# Substitutions in a minibinder against a MerR-type domain

A phenylalanine jutting from a helix, next door to an arginine, marked the binding site on this HTH merR-type domain-containing protein from Enterococcus. All structures and binding outcomes here came from computation, not experiment.

Target sequence: MKIGEISKRTNIPISTIRFYDSQQLIPPAYMRRLENHQRDFTEDAIPFLIKIHNVIKAGVLIEELKSLVNPDPTPEVIQQQVRLIKQNIELITEKQANLQEAKSFLSSLLNERD

Starting minibinder, 71 residues: QPLTPAELAEKYSIAATRLKAYVKRNGVYNDSGVVSFLEQYAEELGFDDDDDNDDDDEILDGLQALLKSLQ

Predicted starting complex, target first:
Amino acid sequence: MKIGEISKRTNIPISTIRFYDSQQLIPPAYMRRLENHQRDFTEDAIPFLIKIHNVIKAGVLIEELKSLVNPDPTPEVIQQQVRLIKQNIELITEKQANLQEAKSFLSSLLNERD
Amino acid sequence: QPLTPAELAEKYSIAATRLKAYVKRNGVYNDSGVVSFLEQYAEELGFDDDDDNDDDDEILDGLQALLKSLQ
């Protein structure tokens, strides 16, 4: 499918998808260039793009994400990947806790006005 | 229609100037800063075009390199 269609199906802007490709985040399994240089995406690209978009917006560094999508990691690279995954899960978990506290505070203010 | 080298340099210069102002104003210097910037300004700056071309890819890569240099 073309970039305009996958943008609609993922709800990710065309410019953002182009940016992810410019950062080499889209493996050949999900996207190829046609003879006219247009991008052609597979159906499997939809869930893949949604996942990488979500983790980037959650604050995962692009350089870290490139390491995590490596198709053939050595055992040493796998150990680094596990450390990176754990660190990012912990950071995201802290962000979730902070958002929950903010939500709880706002809820208490609302209850005071009832 | 492909951009001339002069048009490409001008489009990059405008986008780079806007990115610098955006990240300074919002305090957003992490690697996702280009994503946040594009969410707000891509249509205005002509990056959300449905016509797939390679010129914008080079600019977007340059914006990420610029953002990293500001960290």
């Amino acid at each position: 499918m073309k970039i305009g269609e996958i943008s609609k199906r993922t709800n990710i802007p065309i410019s953002t998808i182009r940016f992810y490709d410019s950062q080499q985040l889209i493996p050949p399994a999900y996207m190829r260039r046609l003879e006219n240089h247009q991008r052609d995406f597979t159906e499997d690209a939809i869930p893949f793009l949604i996942k990488i978009h979500n983790v980037i917006k959650a604050g995962v560094l692009i350089e870290e994400l490139k390491s995590l999508v490596n198709p053939d990691p050595t055992p040493e690279v796998i150990q680094q990947q596990v450390r990176l995954i754990k660190q990012n899960i912990e950071l995201i978990t802290e962000k979730q806790a902070n958002l929950q506290e903010a939500k709880s505070f706002l809820s208490s203010l609302l209850n005071e006005r009832d | 229609q492909p951009l001339t080298p002069a048009e490409l340099a001008e489009k990059y210069s405008i986008a780079a100037t806007r990115l610098k102002a955006y990240v300074k104003r919002n305090g957003v210097y992490n690697d996702s800063g280009v994503v946040s910037f594009l969410e707000q300004y891509a249509e205005e700056l002509g990056f959300d075009d449905d016509d797939d071309n390679d010129d914008d890819d080079e600019i977007l890569d340059g914006l990420q390199a610029l953002l990293k240099s500001l960290q």

The binder's second and third helices met target Phe19, while the acidic stretch joining them faced target Arg18, Arg33 and Arg39. Each mutant was made from the best design so far, called the parent.

## 1. Positions 34, 52 and 64

The first mutant carried arginine in place of Val34, glutamine in place of Asp52 and leucine in place of Gln64. Val34 and Gln64 had touched target Phe19, and Asp52 had formed salt bridges with target Arg18 and Arg39. Predicted affinity fell sharply. No reliable complex emerged, perhaps because a positive charge arrived beside a hydrophobic ring while a paired acid disappeared.

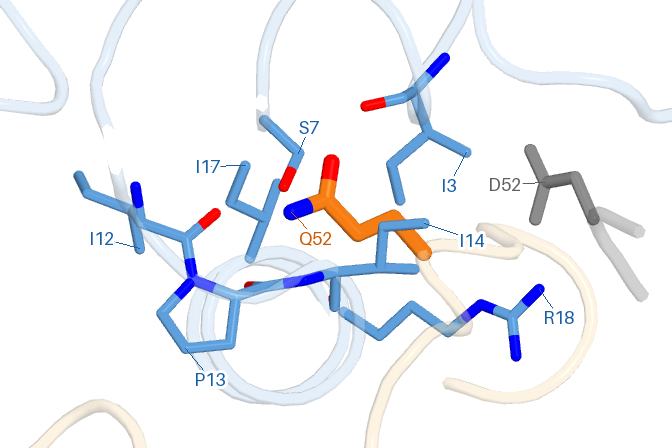
Glutamine (orange) in place of Asp52 (gray), overlaid on the parent's pose near target Ile3, Ile14 and Arg18 (blue). Dashes in these pictures mark polar contacts in a single prediction; some don't hold up in repeat predictions, and the text doesn't count them.

## 2. Position 38

Alanine went in place of Leu38, which had rested against target Ser15 and Phe19 from the second helix. The predicted loss was large. The binder could not be placed confidently, suggesting that leucine filled space a methyl group could not.

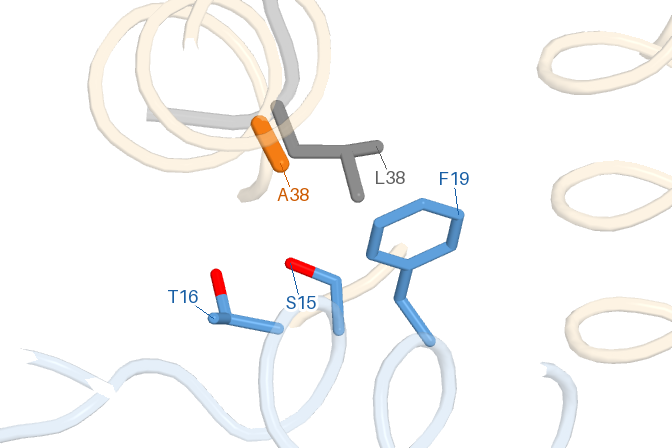
Alanine in place of Leu38, with target Ser15, Thr16 and Phe19.

## 3. Position 52

The loop received glutamate in place of Asp52, the partner of target Arg18 and Arg39. Predicted affinity rose, and this mutant became the parent. Glutamate kept the charge with longer reach, yet touched only target Gln38 in this model, while binder Ser32 met target Lys57. These contacts did not clearly explain the gain.

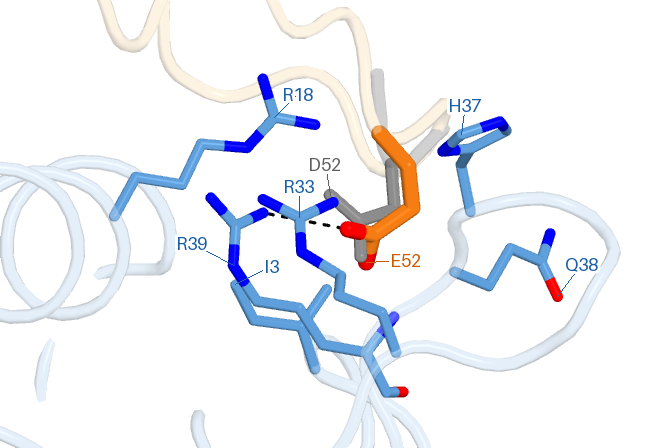
Glutamate in place of Asp52, with target Arg18, Gln38 and Arg39.

## 4. Position 53

Phenylalanine stood in place of Asn53, a loop residue whose backbone had hydrogen-bonded to target Arg18. Predicted binding was essentially unchanged, and the parent stayed. The ring lay against target Asn36 and His37, possibly offsetting the loss of that bond and of binder Ser32's contact.

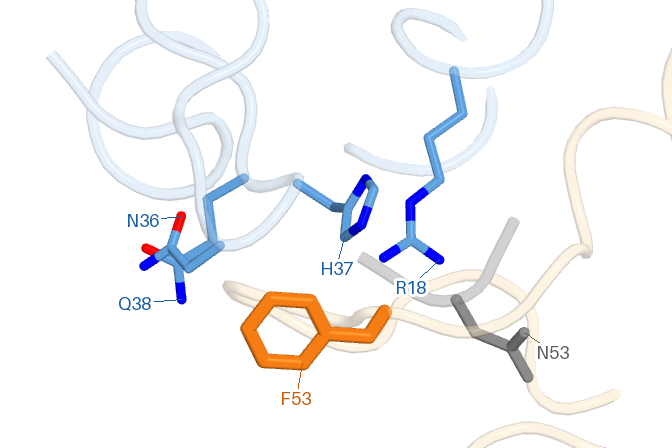
Phenylalanine in place of Asn53, with target Arg18, Asn36 and His37.

## 5. Positions 35, 49, 53 and 68

This mutant had aspartate in place of both Val35 and Asn53, glutamate in place of Asp49 and histidine in place of Lys68. Val35 had touched target Phe19 and Tyr20, both loop backbones had bonded to target Arg18, and Lys68 had paired with target Glu63. It ranked far lower. No dependable pose remained; burying a charge at position 35 was one plausible cause.

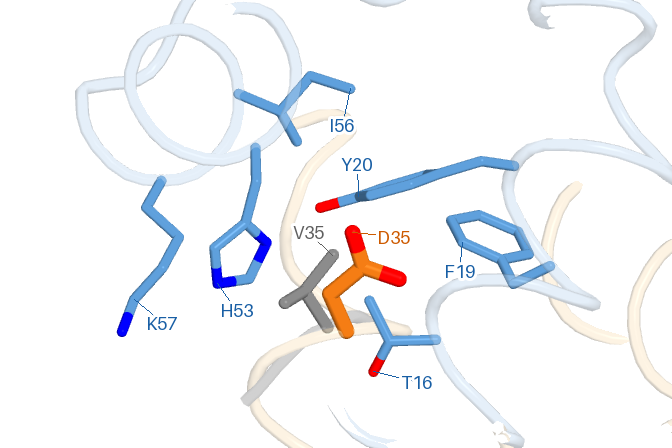
Aspartate in place of Val35, overlaid on the parent's pose near target Phe19 and Tyr20.

## 6. Positions 33, 47, 50 and 64

The substitutions were alanine in place of Gly33, leucine in place of Phe47, proline in place of Asp50 and tyrosine in place of Gln64. The first two positions had made little or no contact; Asp50 had touched target Ile14, and Gln64 target Phe19 and Gln23. Predicted affinity increased, and all four were carried forward.

Tyr64 additionally reached target Ile62, and Pro50 stayed against target Ile14. Binder Asp61 gained a hydrogen bond to target Ser22, though some contacts elsewhere lapsed. Broader aromatic packing or a stiffer backbone may have helped, but no substitution was tested alone.

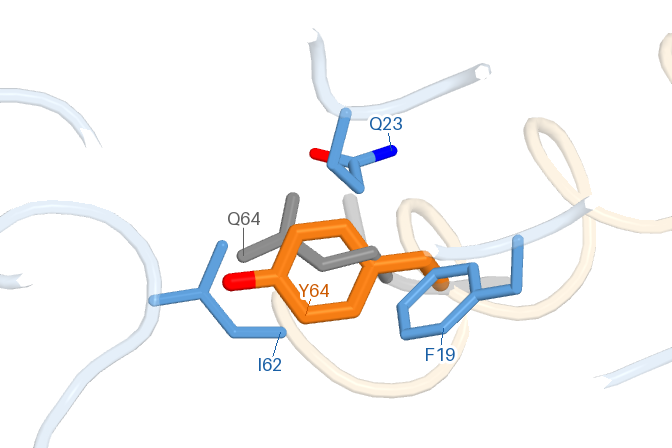
Tyrosine in place of Gln64, with target Phe19, Gln23 and Ile62.

## 7. Positions 52, 60 and 64

Isoleucine went in place of Glu52, glutamine in place of Leu60 and methionine in place of Tyr64. In this parent, Glu52 had paired with target Arg39, while the other two covered target Phe19 from the third helix. Predicted binding was greatly reduced. Ile52 met target Arg18, but positions 60 and 64 left the target's ring and the neighbouring salt bridges rearranged. Lost packing and lost charge may both have contributed.

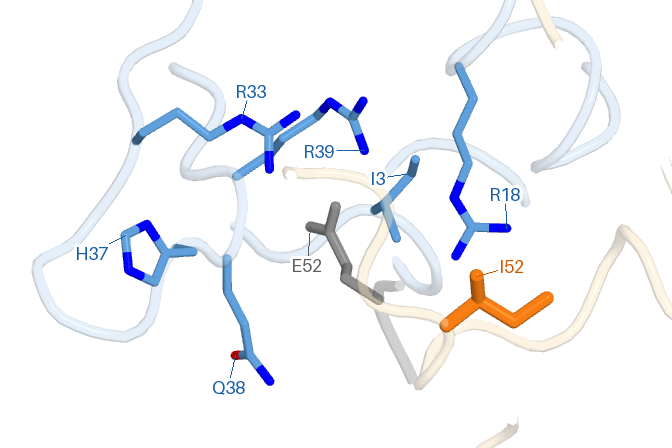
Isoleucine in place of Glu52, with target Arg18, Gln38 and Arg39.

## 8. Positions 34, 49 and 60

Next came alanine in place of Val34, threonine in place of Asp49 and methionine in place of Leu60. Val34 had contacted target Phe19, the Asp49 backbone target Arg18, and Leu60 both. A large predicted loss followed. Most contacts survived, although Met60 missed target Arg18 and binder Asp54 lost its salt bridge to target Arg33. These differences scarcely accounted for so large a drop.

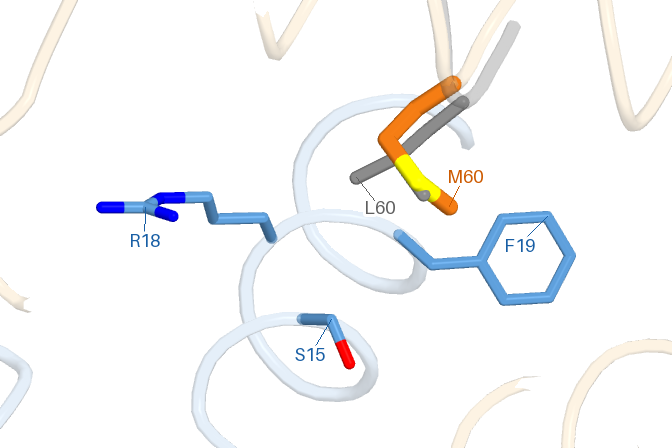
Methionine in place of Leu60, with target Ser15, Arg18 and Phe19.

## 9. Positions 32, 52 and 60

This mutant combined leucine in place of Ser32, valine in place of Glu52 and alanine in place of Leu60. On the target, the old residues had respectively grazed Ile56, held Gln38 and Arg39, and leaned on Arg18 and Phe19. Predicted affinity decreased steeply. Leu32 reached target Lys57, but Val52 and Ala60 were largely disengaged, which probably outweighed that addition.

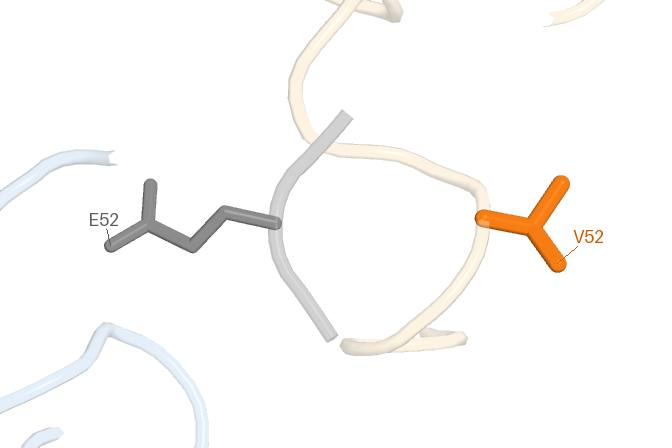
Valine in place of Glu52, with the parent overlaid on the mutant's pose.

## 10. Positions 39, 47, 50 and 64

The binder took valine in place of Glu39, tyrosine in place of Leu47, arginine in place of Pro50 and proline in place of Tyr64. The first two had only brushed the target; Pro50 had touched target Ile14, and Tyr64 target Phe19, Gln23 and Ile62. The mutant ranked much lower. Its placement was uncertain: proline may have disrupted the third helix, and arginine may have been repelled by the basic surface.

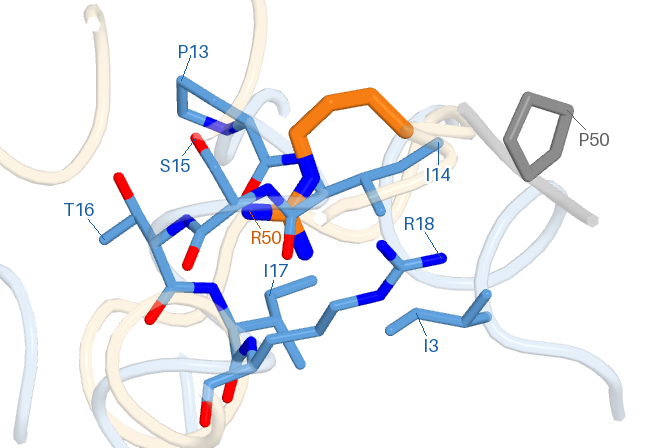
Arginine in place of Pro50, overlaid on the parent's pose near target Ile14 and Arg18.

## 11. Position 19

Phenylalanine went in place of the binder's Leu19, a first-helix residue without lasting target contact. Predicted affinity held about level, and the parent was kept. The ring likewise stayed out of the interface, presumably explaining the indifference.

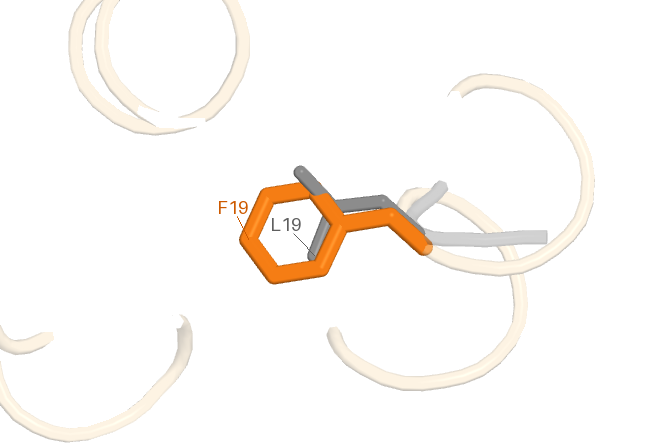
Phenylalanine in place of binder Leu19.

## 12. Positions 34, 42 and 47

Leucine stood in place of both Val34 and Ala42, with phenylalanine in place of Leu47. Val34 had lain against target Phe19, and the others had skimmed target Ser15. Predicted affinity fell a long way. No convincing complex was found; three enlarged side chains together may have crowded the interface.

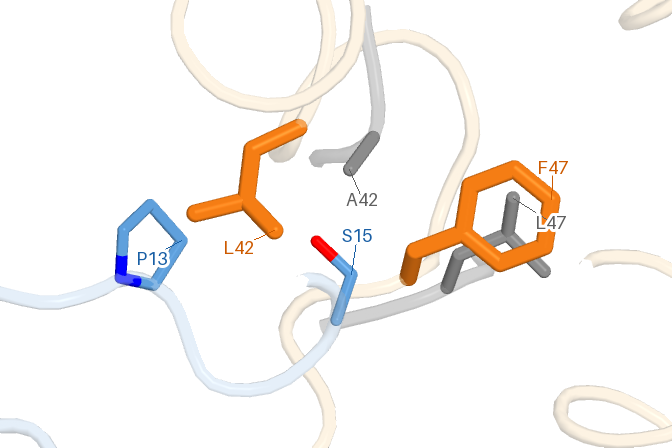
Phenylalanine in place of Leu47 and leucine in place of Ala42, with target Pro13 and Ser15.

## 13. Positions 13, 34 and 61

This mutant had aspartate in place of Ser13, leucine in place of Val34 and isoleucine in place of Asp61. Ser13 had sat outside the interface, Val34 had touched target Phe19, and Asp61 had hydrogen-bonded to target Ser22. Predicted binding was improved, making this the parent. Leu34 kept the ring contact and Ile61 settled against target Ser22, so added nonpolar packing may have helped. Leu34 was evidently tolerable here, despite its presence in mutant 12.

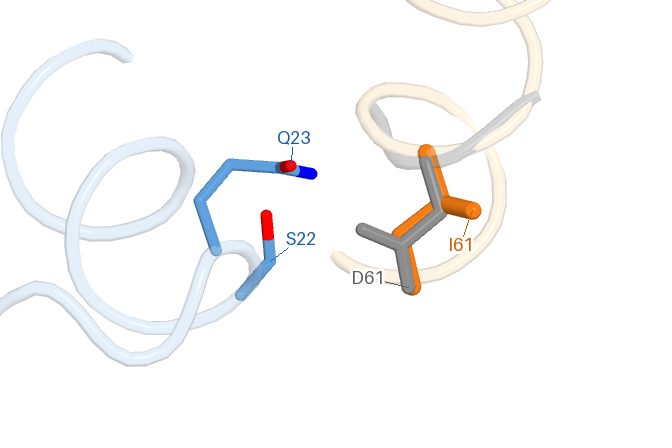
Isoleucine in place of Asp61, with target Ser22 and Gln23.

## 14. Positions 34, 52 and 64

Methionine went in place of Leu34, tyrosine in place of Glu52 and phenylalanine in place of Tyr64. Both helical positions had touched target Phe19, while Glu52 had bridged target Arg18 and Arg39. The mutant ranked about level and was not adopted. Met34 and Phe64 preserved their predecessors' contacts. Tyr52 hydrogen-bonded to target Arg33 and lay along target His37 and Gln38, perhaps compensating for the missing salt bridges.

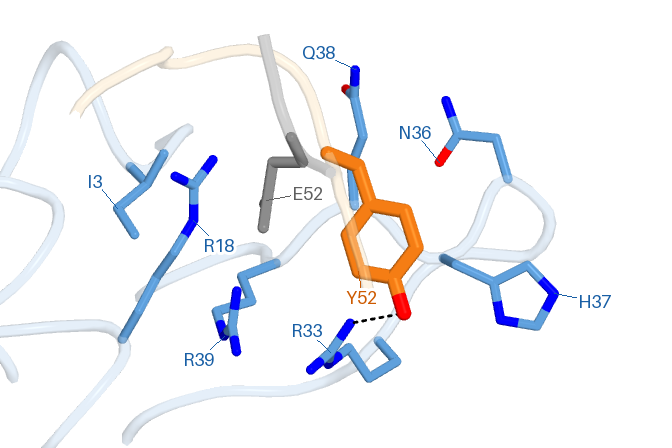
Tyrosine in place of Glu52, with target Arg33, His37 and Gln38.

## 15. Positions 13, 48, 50 and 52

The substitutions were alanine in place of Asp13, asparagine in place of Asp48, and aspartate in place of both Pro50 and Glu52. Asp13 had made no steady contact; Asp48 had hydrogen-bonded to target Ile14 and Ser15, Pro50 had touched that isoleucine, and Glu52 had paired with target arginines. Predicted binding hardly moved, so the parent remained. Asp52 made only glancing contact, but Asn48 still bonded to target Ser15 and the Asp50 backbone reached target Arg18, possibly balancing the loss.

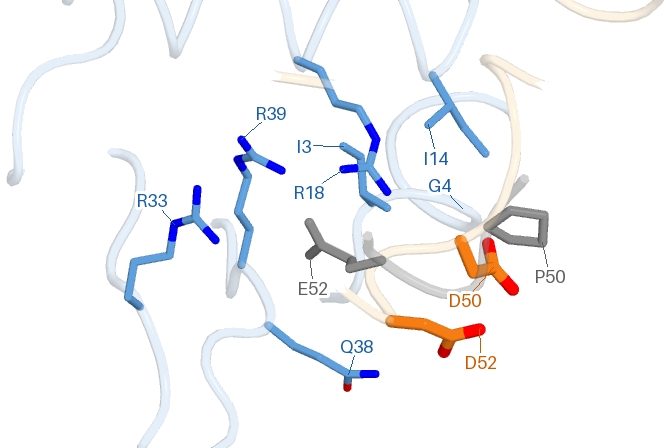
Aspartate in place of Glu52 and Pro50, with target Ile14, Arg18 and Arg39.

## 16. Positions 34, 38, 61 and 64

This mutant carried tyrosine in place of Leu34, phenylalanine in place of Leu38, and leucine in place of both Ile61 and Tyr64. Their respective target partners had been Phe19, Ser15, Ser22, and the patch of Phe19, Gln23 and Ile62. Predicted affinity decreased greatly. The new rings retained their partners, but binder Leu61 lost contact and Leu64 kept only target Phe19, suggesting a loosened third helix.

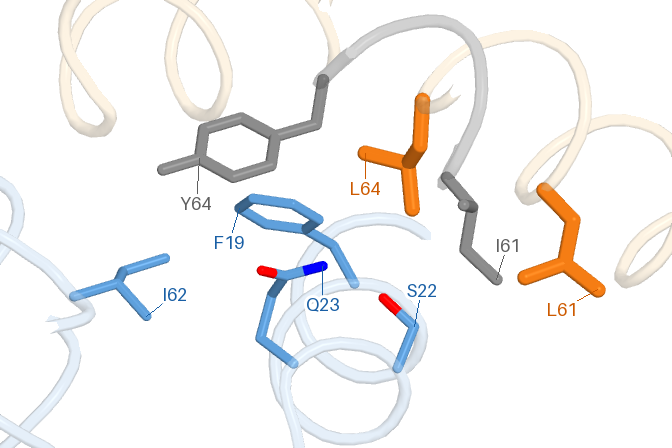
Leucine in place of Tyr64 and Ile61, with target Phe19, Ser22 and Gln23.

## 17. Position 31

Leucine went in place of Asp31, a second-helix residue that had hydrogen-bonded to the backbone of target Ile62. This alone brought a large predicted loss. The binder had no trustworthy pose, plausibly because leucine's side chain could not accept that bond.

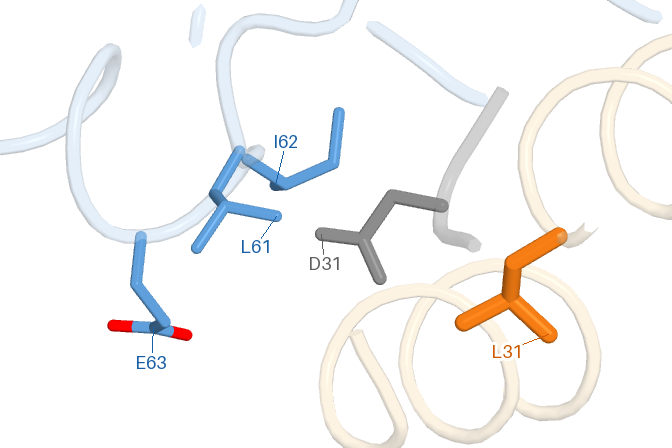
Leucine in place of Asp31, overlaid on the parent's pose near target Leu61, Ile62 and Glu63.

## The resulting design

Mutant 13 was the best overall, ranking far above the start with a confidently predicted interface. It had accumulated Asp13, Ala33, Leu34, Leu47, Pro50, Glu52, Ile61 and Tyr64.

Final sequence: QPLTPAELAEKYDIAATRLKAYVKRNGVYNDSALVSFLEQYAEELGLDDPDENDDDDEILIGLYALLKSLQ

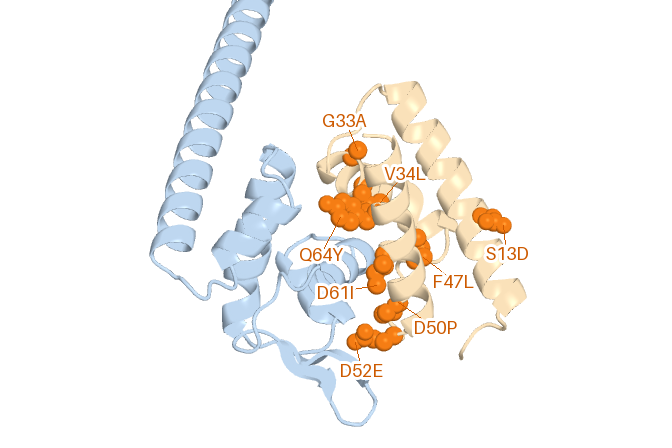
The final complex, with the target pale blue, the binder pale orange and substituted side chains as orange spheres.

## What the predictions favored

Single substitutions argued most clearly for binder Asp31, bonding to the backbone of target Ile62, and for Leu38 beside target Ser15. Combined substitutions suggested nonpolar residues at binder positions 34, 35, 60 and 61, and an aromatic ring at 64, around the target helix bearing Phe19.

In the binder's loop, the predictions favored hydrogen bonding at 48 and glutamate at 52, which joined Asp57 in facing the target's arginines. Tyrosine or aspartate at 52 was tolerated alongside other changes.

The clearest things to avoid were alanine at 38 and leucine at 31. Charges at 34 or 35, aliphatic residues at 52, and replacement of Leu60 or of the ring at 64 also accompanied large predicted losses, though only ever in combination.